User: How does a nanobody grip a patch of mostly greasy side chains, bordered by a few polar groups and a strand's backbone? The target is a lysine-2,3-aminomutase C-terminal domain-containing protein from Spirochaetia, possibly just one domain of it.

Target: MLKKHKSAPIYLFTQFNHPREITKESTAAIACFVDAGIPAMNQTVLLKGINDSVDTLVQLMQQLVSIRVKPYYLFQGDLVGGTSHFRVPLERGLELEQALRQQLSGLAMPVYAVDLPEGGGKVPLGRTYLEGRDESGAWIFRTADGDKRTYVDP

Starting nanobody: EVQLVESGGGLVQPGGSLRLSCAASGRTFSKRGMAWFRQAPGQEREFVAGISSNGRNTLYADSVRGRFTNSRDNSKNTLYLQMNSLRAEDTAVYYCAALPAGIFMVSPPQPGYVYWGQGTLVTVSS

In silico complex, binder last:
Amino acid sequence: MLKKHKSAPIYLFTQFNHPREITKESTAAIACFVDAGIPAMNQTVLLKGINDSVDTLVQLMQQLVSIRVKPYYLFQGDLVGGTSHFRVPLERGLELEQALRQQLSGLAMPVYAVDLPEGGGKVPLGRTYLEGRDESGAWIFRTADGDKRTYVDP
Amino acid sequence: EVQLVESGGGLVQPGGSLRLSCAASGRTFSKRGMAWFRQAPGQEREFVAGISSNGRNTLYADSVRGRFTNSRDNSKNTLYLQMNSLRAEDTAVYYCAALPAGIFMVSPPQPGYVYWGQGTLVTVSS
Repeated sequence: MLKKHKSAPIYLFTQFNHPREITKESTAAIACFVDAGIPAMNQTVLLKGINDSVDTLVQLMQQLVSIRVKPYYLFQGDLVGGTSHFRVPLERGLELEQALRQQLSGLAMPVYAVDLPEGGGKVPLGRTYLEGRDESGAWIFRTADGDKRTYVDP
Repeated sequence: EVQLVESGGGLVQPGGSLRLSCAASGRTFSKRGMAWFRQAPGQEREFVAGISSNGRNTLYADSVRGRFTNSRDNSKNTLYLQMNSLRAEDTAVYYCAALPAGIFMVSPPQPGYVYWGQGTLVTVSS
């Protein structure tokens, strides 16, 4: 290699929305980049009628990991643009996120997020597990199963 | 299957400008990261410029940064390279290349690019 990149790390980004999109061609190309030391990250857009089931998303995330692609974002559909008929209701997206977290390893779990319009940025979505503090100052958590746990700061 | 056809090459004086185009076939252009490579006589093919599938992110080889601008028009399935302030060392055959569908951010390693055009010659000479 006669040339180097020097200022910022280089990442390969993919957008696979369904397991069917992962092909032998794309798998081979990804292997070339990863073997050359370029990490690969995937984003998925949540799409009604295409990938809005737990089974489909689990299969997708597991296949990504198997070809050395880190699931990065799972995006709730944009509030802007002409994709409204593919938008999944936010409440359903939150249910999917919770189900994925129960079934996937941390490596395979994407960040569920929405990209807010007009420069609002990418905002993580998900159930909050931190509920506040008790009278003693200990943090109160509620687990995915609804159980309380406390965490005492040092 | 994707076919890529470059055009716009030619003879130009040092300091001059040239705009290359790459026409792509098929319905998946908007899902593919695209790049320009070049090959001078006796040299290995080298990465010149890359652009993400939506056109928002670009990557340039150091030798062309600030002089070349990579862009795309997904409604026309066309990739562009605007080359300004051309130098003798920019003389090469320029190739358009495409990543597989679903890979949208570009990277320099050649083996990951799966479709290539036949090339267009750019000669920078007095």

Model: It has to cover the nonpolar surface while satisfying the polar groups it buries. The starting design uses its CDR3 loop, lying across the target's helical stretch from Glu25 to Phe33 and making backbone hydrogen bonds to target Phe13 and Gln15. Numbering is sequential along each chain, with no antibody scheme. Every structure and binding outcome here is a computational prediction, not a measurement.

User: What does p.Leu59Trp do, over in CDR2?

Model: Predicted affinity falls sharply. Neither leucine nor tryptophan keeps a steady hold on the target, yet the pose shifts. Binder Arg56 gains a salt bridge to target Asp115, while binder Leu99 and Ser107 leave target Phe33 and binder Phe104 leaves target Gln15. The contacts at position 59 don't explain the shift.

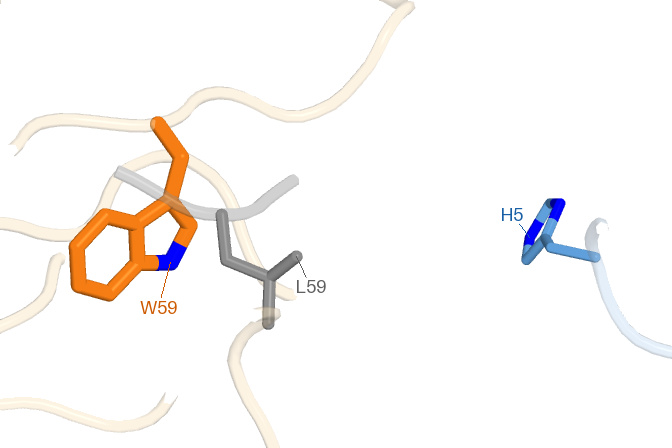
The p.Leu59Trp edit near target His5, with the old side chain gray, the new one orange and target residues blue. These views use one predicted model apiece and draw its polar contacts as dashes; only those that persist from model to model count as bonds in the text.

User: And p.Gly112Pro, in CDR3?

Model: This is predicted to diminish binding greatly. The glycine only grazes target Ala29, Cys32 and Phe33, and with proline the mutant cannot be placed reliably. The loop may need glycine's small size or backbone freedom beside the helix.

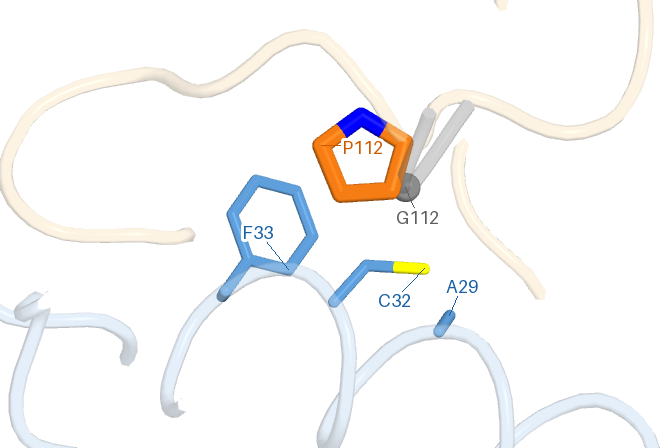
The p.Gly112Pro mutant laid onto the earlier pose, with target Ala29, Cys32 and Phe33.

User: What about p.Gly102Ala?

Model: Predicted affinity drops steeply. Alanine keeps glycine's backbone hydrogen bond to target Gln15 and adds contact with target Phe16, so the contacts alone don't account for the loss. Perhaps even a methyl group strains the loop here.

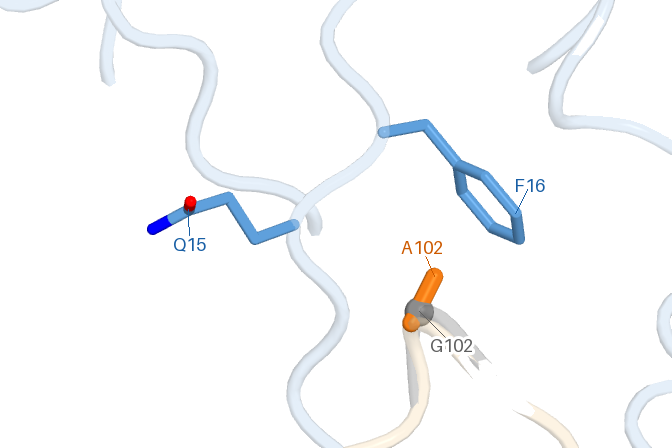
The p.Gly102Ala edit with target Gln15 and Phe16.

User: How does p.Pro108Gly fare?

Model: It is predicted to diminish binding severely. Proline rests against target Ile10, whereas glycine makes no lasting contact. The pose moves: binder Val106 reaches target Leu12, but binder Ser107 loses target Phe33, and binder Pro109 loses both Phe33 and Ile38. The proline ring probably holds its neighbours in position.

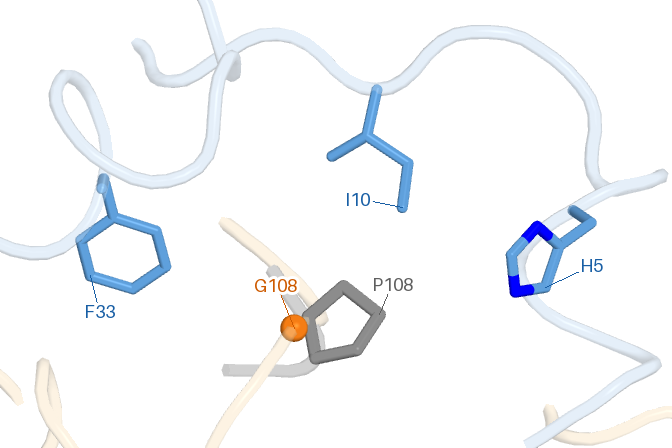
The p.Pro108Gly edit with target His5, Ile10 and Phe33.

User: What happens with p.Gly102Phe?

Model: Predicted affinity falls a long way. Glycine bonds to the backbone of target Gln15, but the phenylalanine mutant has no dependable placement. Together with alanine, this suggests poor tolerance for a side chain here.

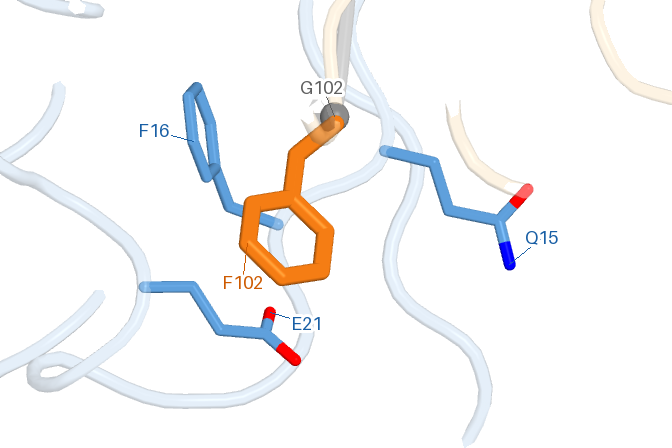
The p.Gly102Phe edit with target Gln15, Phe16 and Glu21.

User: And p.Val114Ala, near the end of CDR3?

Model: This edit is predicted to boost binding, and the mutant becomes the current lead. Valine and alanine both touch target Glu25, so no new contact explains the gain. A smaller nonpolar group may sit more easily beside that charged side chain.

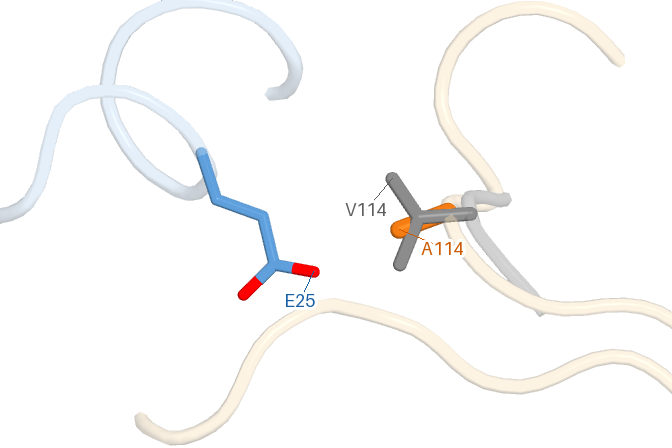
The p.Val114Ala edit with target Glu25.

User: What does p.Ala101Thr do to that lead?

Model: Predicted affinity falls heavily. Alanine brushes target Phe16 and Ser26, and threonine brushes only Ser26. Further along, binder Ile103 loses target Ile30 and binder Pro111 loses target Cys32. The branched side chain may push the loop off its hydrophobic seat.

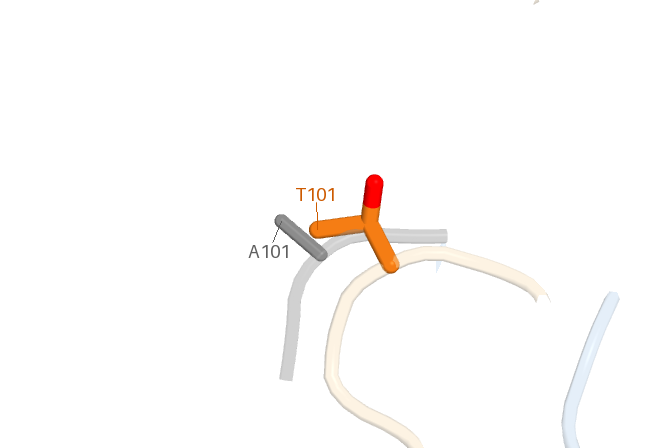
The p.Ala101Thr edit, with no target residue close enough to be drawn.

User: How about p.Tyr115Ile?

Model: It is predicted to diminish binding greatly. Tyrosine lies against target Glu25 and hydrogen-bonds to it, while the isoleucine mutant finds no trustworthy pose. Isoleucine has neither the ring nor the hydroxyl, and either could matter.

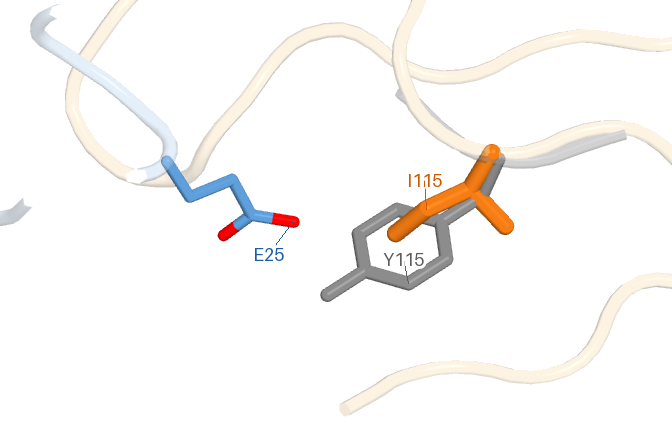
The p.Tyr115Ile mutant laid onto the earlier pose, with target Glu25.

User: And a charged residue there, p.Tyr115Glu?

Model: Predicted affinity again falls sharply, and the placement is uncertain. Glutamate would face the like charge of target Glu25. But neutral isoleucine also fares poorly, so losing tyrosine's ring and hydrogen bond is the likelier shared cause.

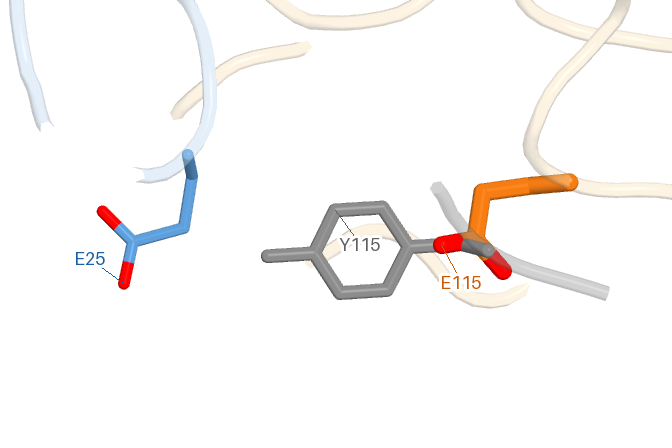
The p.Tyr115Glu edit with target Glu25.

User: What comes of p.Pro100Thr?

Model: The edit is predicted to diminish binding by a wide margin. Threonine keeps proline's contacts with target Glu25, Ser26 and Ala29, but the pose changes. Binder Leu99 leaves target Phe33, and binder Ile103 leaves target Thr14 and Ile30. Binder Val106 meets Phe33 instead, binder Gln110 meets target Ile10, and binder Ser107 forms a backbone hydrogen bond with target Tyr11. Proline's rigidity may be what keeps the original arrangement.

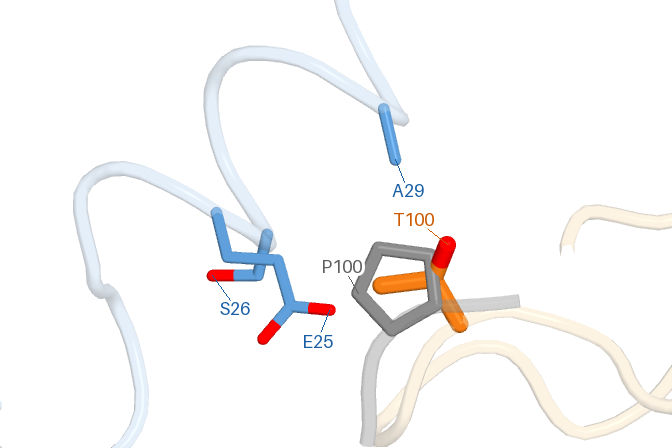
The p.Pro100Thr edit with target Glu25, Ser26 and Ala29.

User: What about p.Gly112Ala?

Model: Predicted affinity drops steeply. Glycine skims target Ala29, Cys32 and Phe33, whereas alanine, like proline, leaves the complex without a reliable pose. Both add a side-chain carbon and restrict the backbone, so tight space or a bend suited to glycine could explain both.

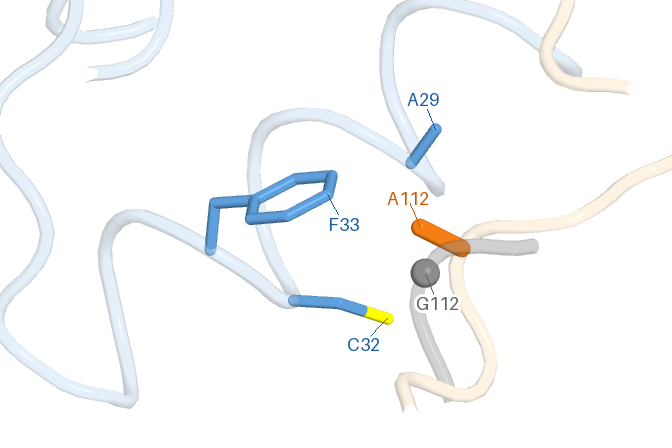
The p.Gly112Ala edit with target Ala29, Cys32 and Phe33.

User: How does p.Gly102Leu turn out?

Model: It is predicted to diminish binding severely. Leucine retains the backbone bond to target Gln15 and reaches target Phe16 and Glu21, but the nanobody shifts. Binder Lys31 gains a salt bridge to Glu21, binder Ile103 meets target Phe33, and binder Ser107 bonds to the backbone of target Tyr11. Binder Leu99 loses Phe33, and binder Pro100 loses target Glu25 and Ser26. The new contacts apparently don't repay the disturbance along the helix.

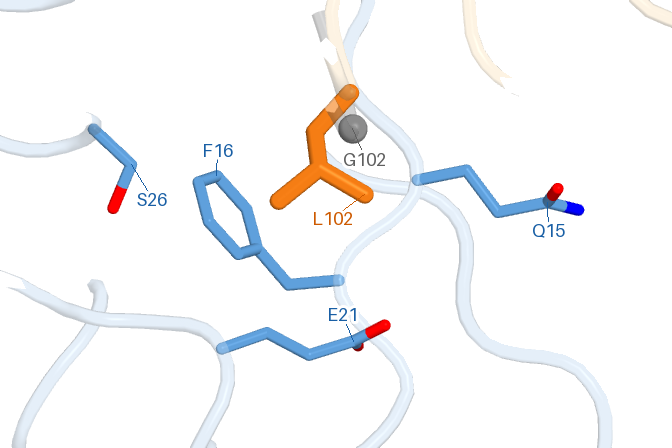
The p.Gly102Leu edit with target Gln15, Phe16, Glu21 and Ser26.

User: And p.Gly102Asp?

Model: Predicted affinity falls greatly. No credible pose replaces the one in which glycine bonds to target Gln15. Nearby target Glu21 might repel aspartate, but small, aromatic and aliphatic replacements all suffer too, which points to a need for glycine itself.

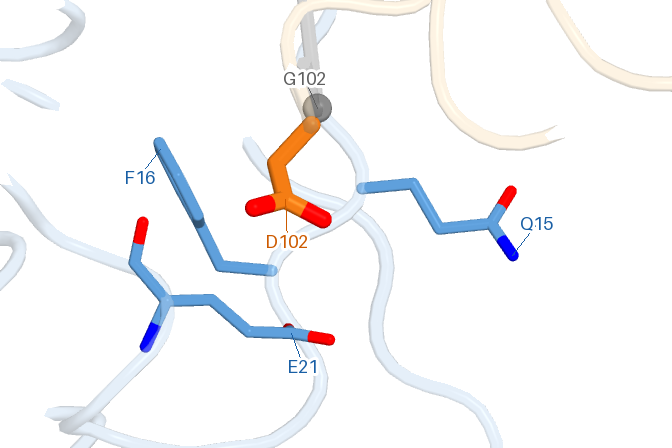
The p.Gly102Asp edit with target Gln15, Phe16 and Glu21.

User: What does p.Phe104Ile do?

Model: Predicted affinity rises, and this mutant, which keeps p.Val114Ala, becomes the current lead. Isoleucine preserves the backbone hydrogen bond to target Phe13 and the contacts with Phe13, Thr14 and Gln15, giving up the ring's reach to target Gln43. Beta-branched residues favor extended backbones, so it may pair more readily with the target's strand.

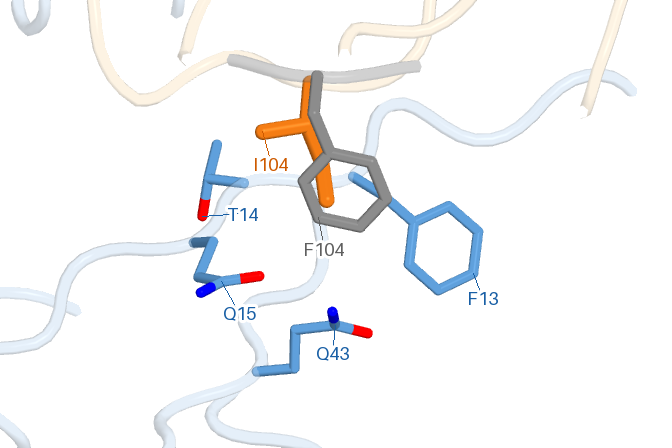
The p.Phe104Ile edit with target Phe13, Thr14, Gln15 and Gln43.

User: What about p.Pro108Ile?

Model: This is predicted to diminish binding sharply. In the current lead, proline touches target His5 and Ile10, while isoleucine touches target Ala8 and Ile10. Binder Val106 gains target Phe33, but binder Ser107 loses it, and binder Pro109 loses both Phe33 and target Ile38. Those losses match the glycine mutant's, suggesting that hydrophobic bulk cannot replace proline's control of the backbone.

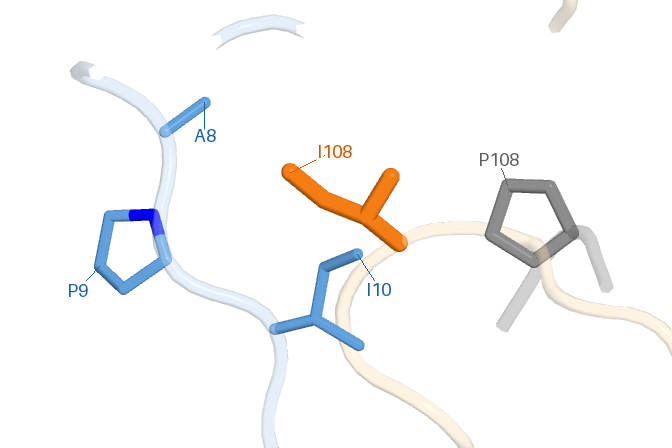
The p.Pro108Ile edit, with the old binder laid onto the new pose beside target Ala8, Pro9 and Ile10.

User: And p.Pro100His?

Model: Predicted affinity falls. Histidine keeps target Ser26 and Ala29 but loses Glu25. The pose shifts much as with threonine: binder Val106, Ser107 and Gln110 engage target Phe33, Tyr11 and Ile10, respectively. Binder Leu99 and Ser107 lose Phe33, and binder Ile103 loses target Thr14. Similar rearrangements from such different side chains implicate the missing proline.

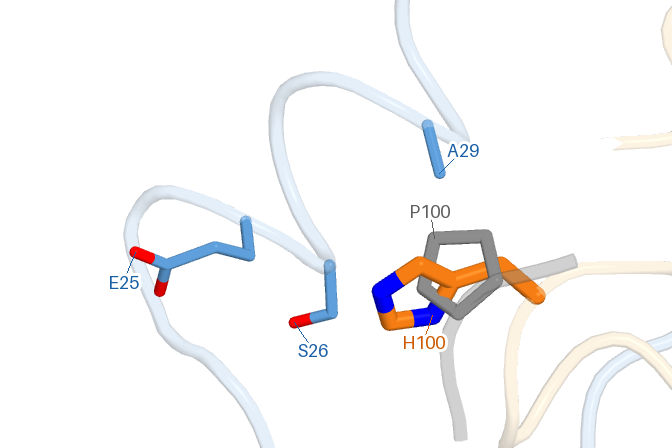
The p.Pro100His edit with target Glu25, Ser26 and Ala29.

User: How does p.Met105Thr fare?

Model: It is predicted to boost binding, and joins the earlier gains in the current lead. Methionine already touches target Phe13 and pairs with its backbone. Threonine does both and adds a side-chain hydrogen bond to that backbone. Binder Pro109 gains target Ala36 and binder Tyr113 gains target Phe33, though binder Ile103 loses target Thr14. The hydroxyl and strand-favoring shape plausibly secure the pairing.

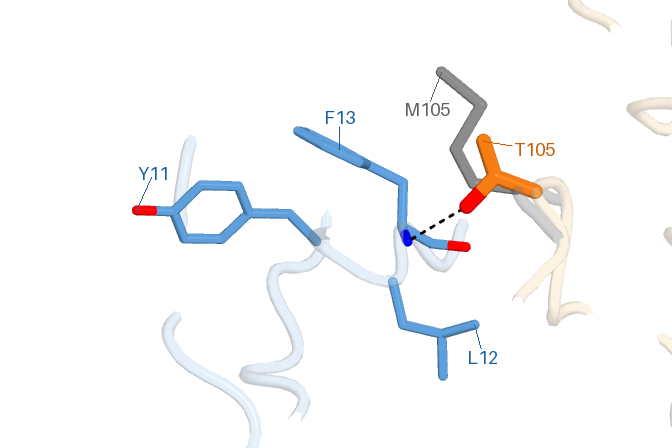
The p.Met105Thr edit with target Tyr11, Leu12 and Phe13.

User: What happens with p.Pro111Ala?

Model: Predicted affinity is essentially unchanged, so the current lead stays. Alanine touches target Cys32 as proline does, although binder Pro109 loses target Ala36. A small nonpolar side chain seems sufficient here.

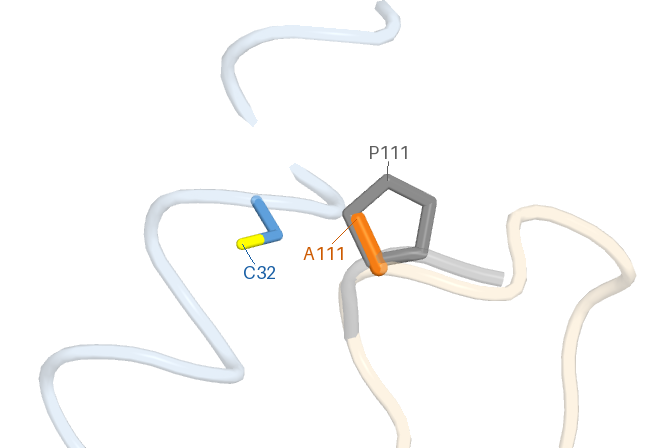
The p.Pro111Ala edit with target Cys32.

User: Which design is best overall?

Model: The one carrying p.Phe104Ile+p.Met105Thr+p.Val114Ala. Its predicted affinity is far above the starting design's, and its interface is modelled with confidence.

Final nanobody: EVQLVESGGGLVQPGGSLRLSCAASGRTFSKRGMAWFRQAPGQEREFVAGISSNGRNTLYADSVRGRFTNSRDNSKNTLYLQMNSLRAEDTAVYYCAALPAGIITVSPPQPGYAYWGQGTLVTVSS

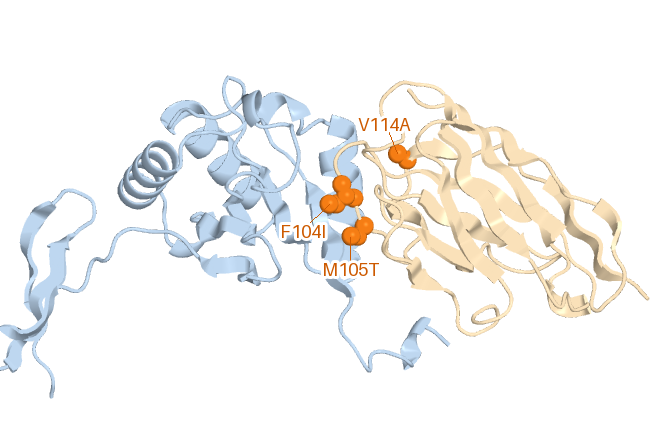
The final complex, with the target pale blue, the binder pale orange and side chains that differ from the start as orange spheres.

User: So what does this target want from a binder?

Model: The predictions favor a CDR3 that pairs with the target's strand while covering its hydrophobic helix face. Binder Gly102 bonds to the backbone of target Gln15, and Ile104 and Thr105 to that of target Phe13. Beta-branched side chains suit those last two positions, nonpolar at 104 and hydroxyl-bearing at 105. Binder Ile103 covers target Leu12 and Ile30, while binder Leu99, Ser107, Pro109 and Tyr113 surround target Phe33, with Pro109 also reaching Ala36 and Ile38. Those covering residues are never edited, so their ideal side chains remain open.

For loop shape, the predictions favor glycine at binder positions 102 and 112, proline at 100 and 108, and alanine at 101 and 114, while 111 accepts proline or alanine. They also favor tyrosine at 115, although neither 114 nor 115 keeps a steady target contact in the final model. They argue against side chains at those glycines, replacing Pro100 or Pro108, threonine at 101 and tryptophan at 59. Above all, they disfavor new contacts that come at the cost of the loop's existing fit around target Phe33.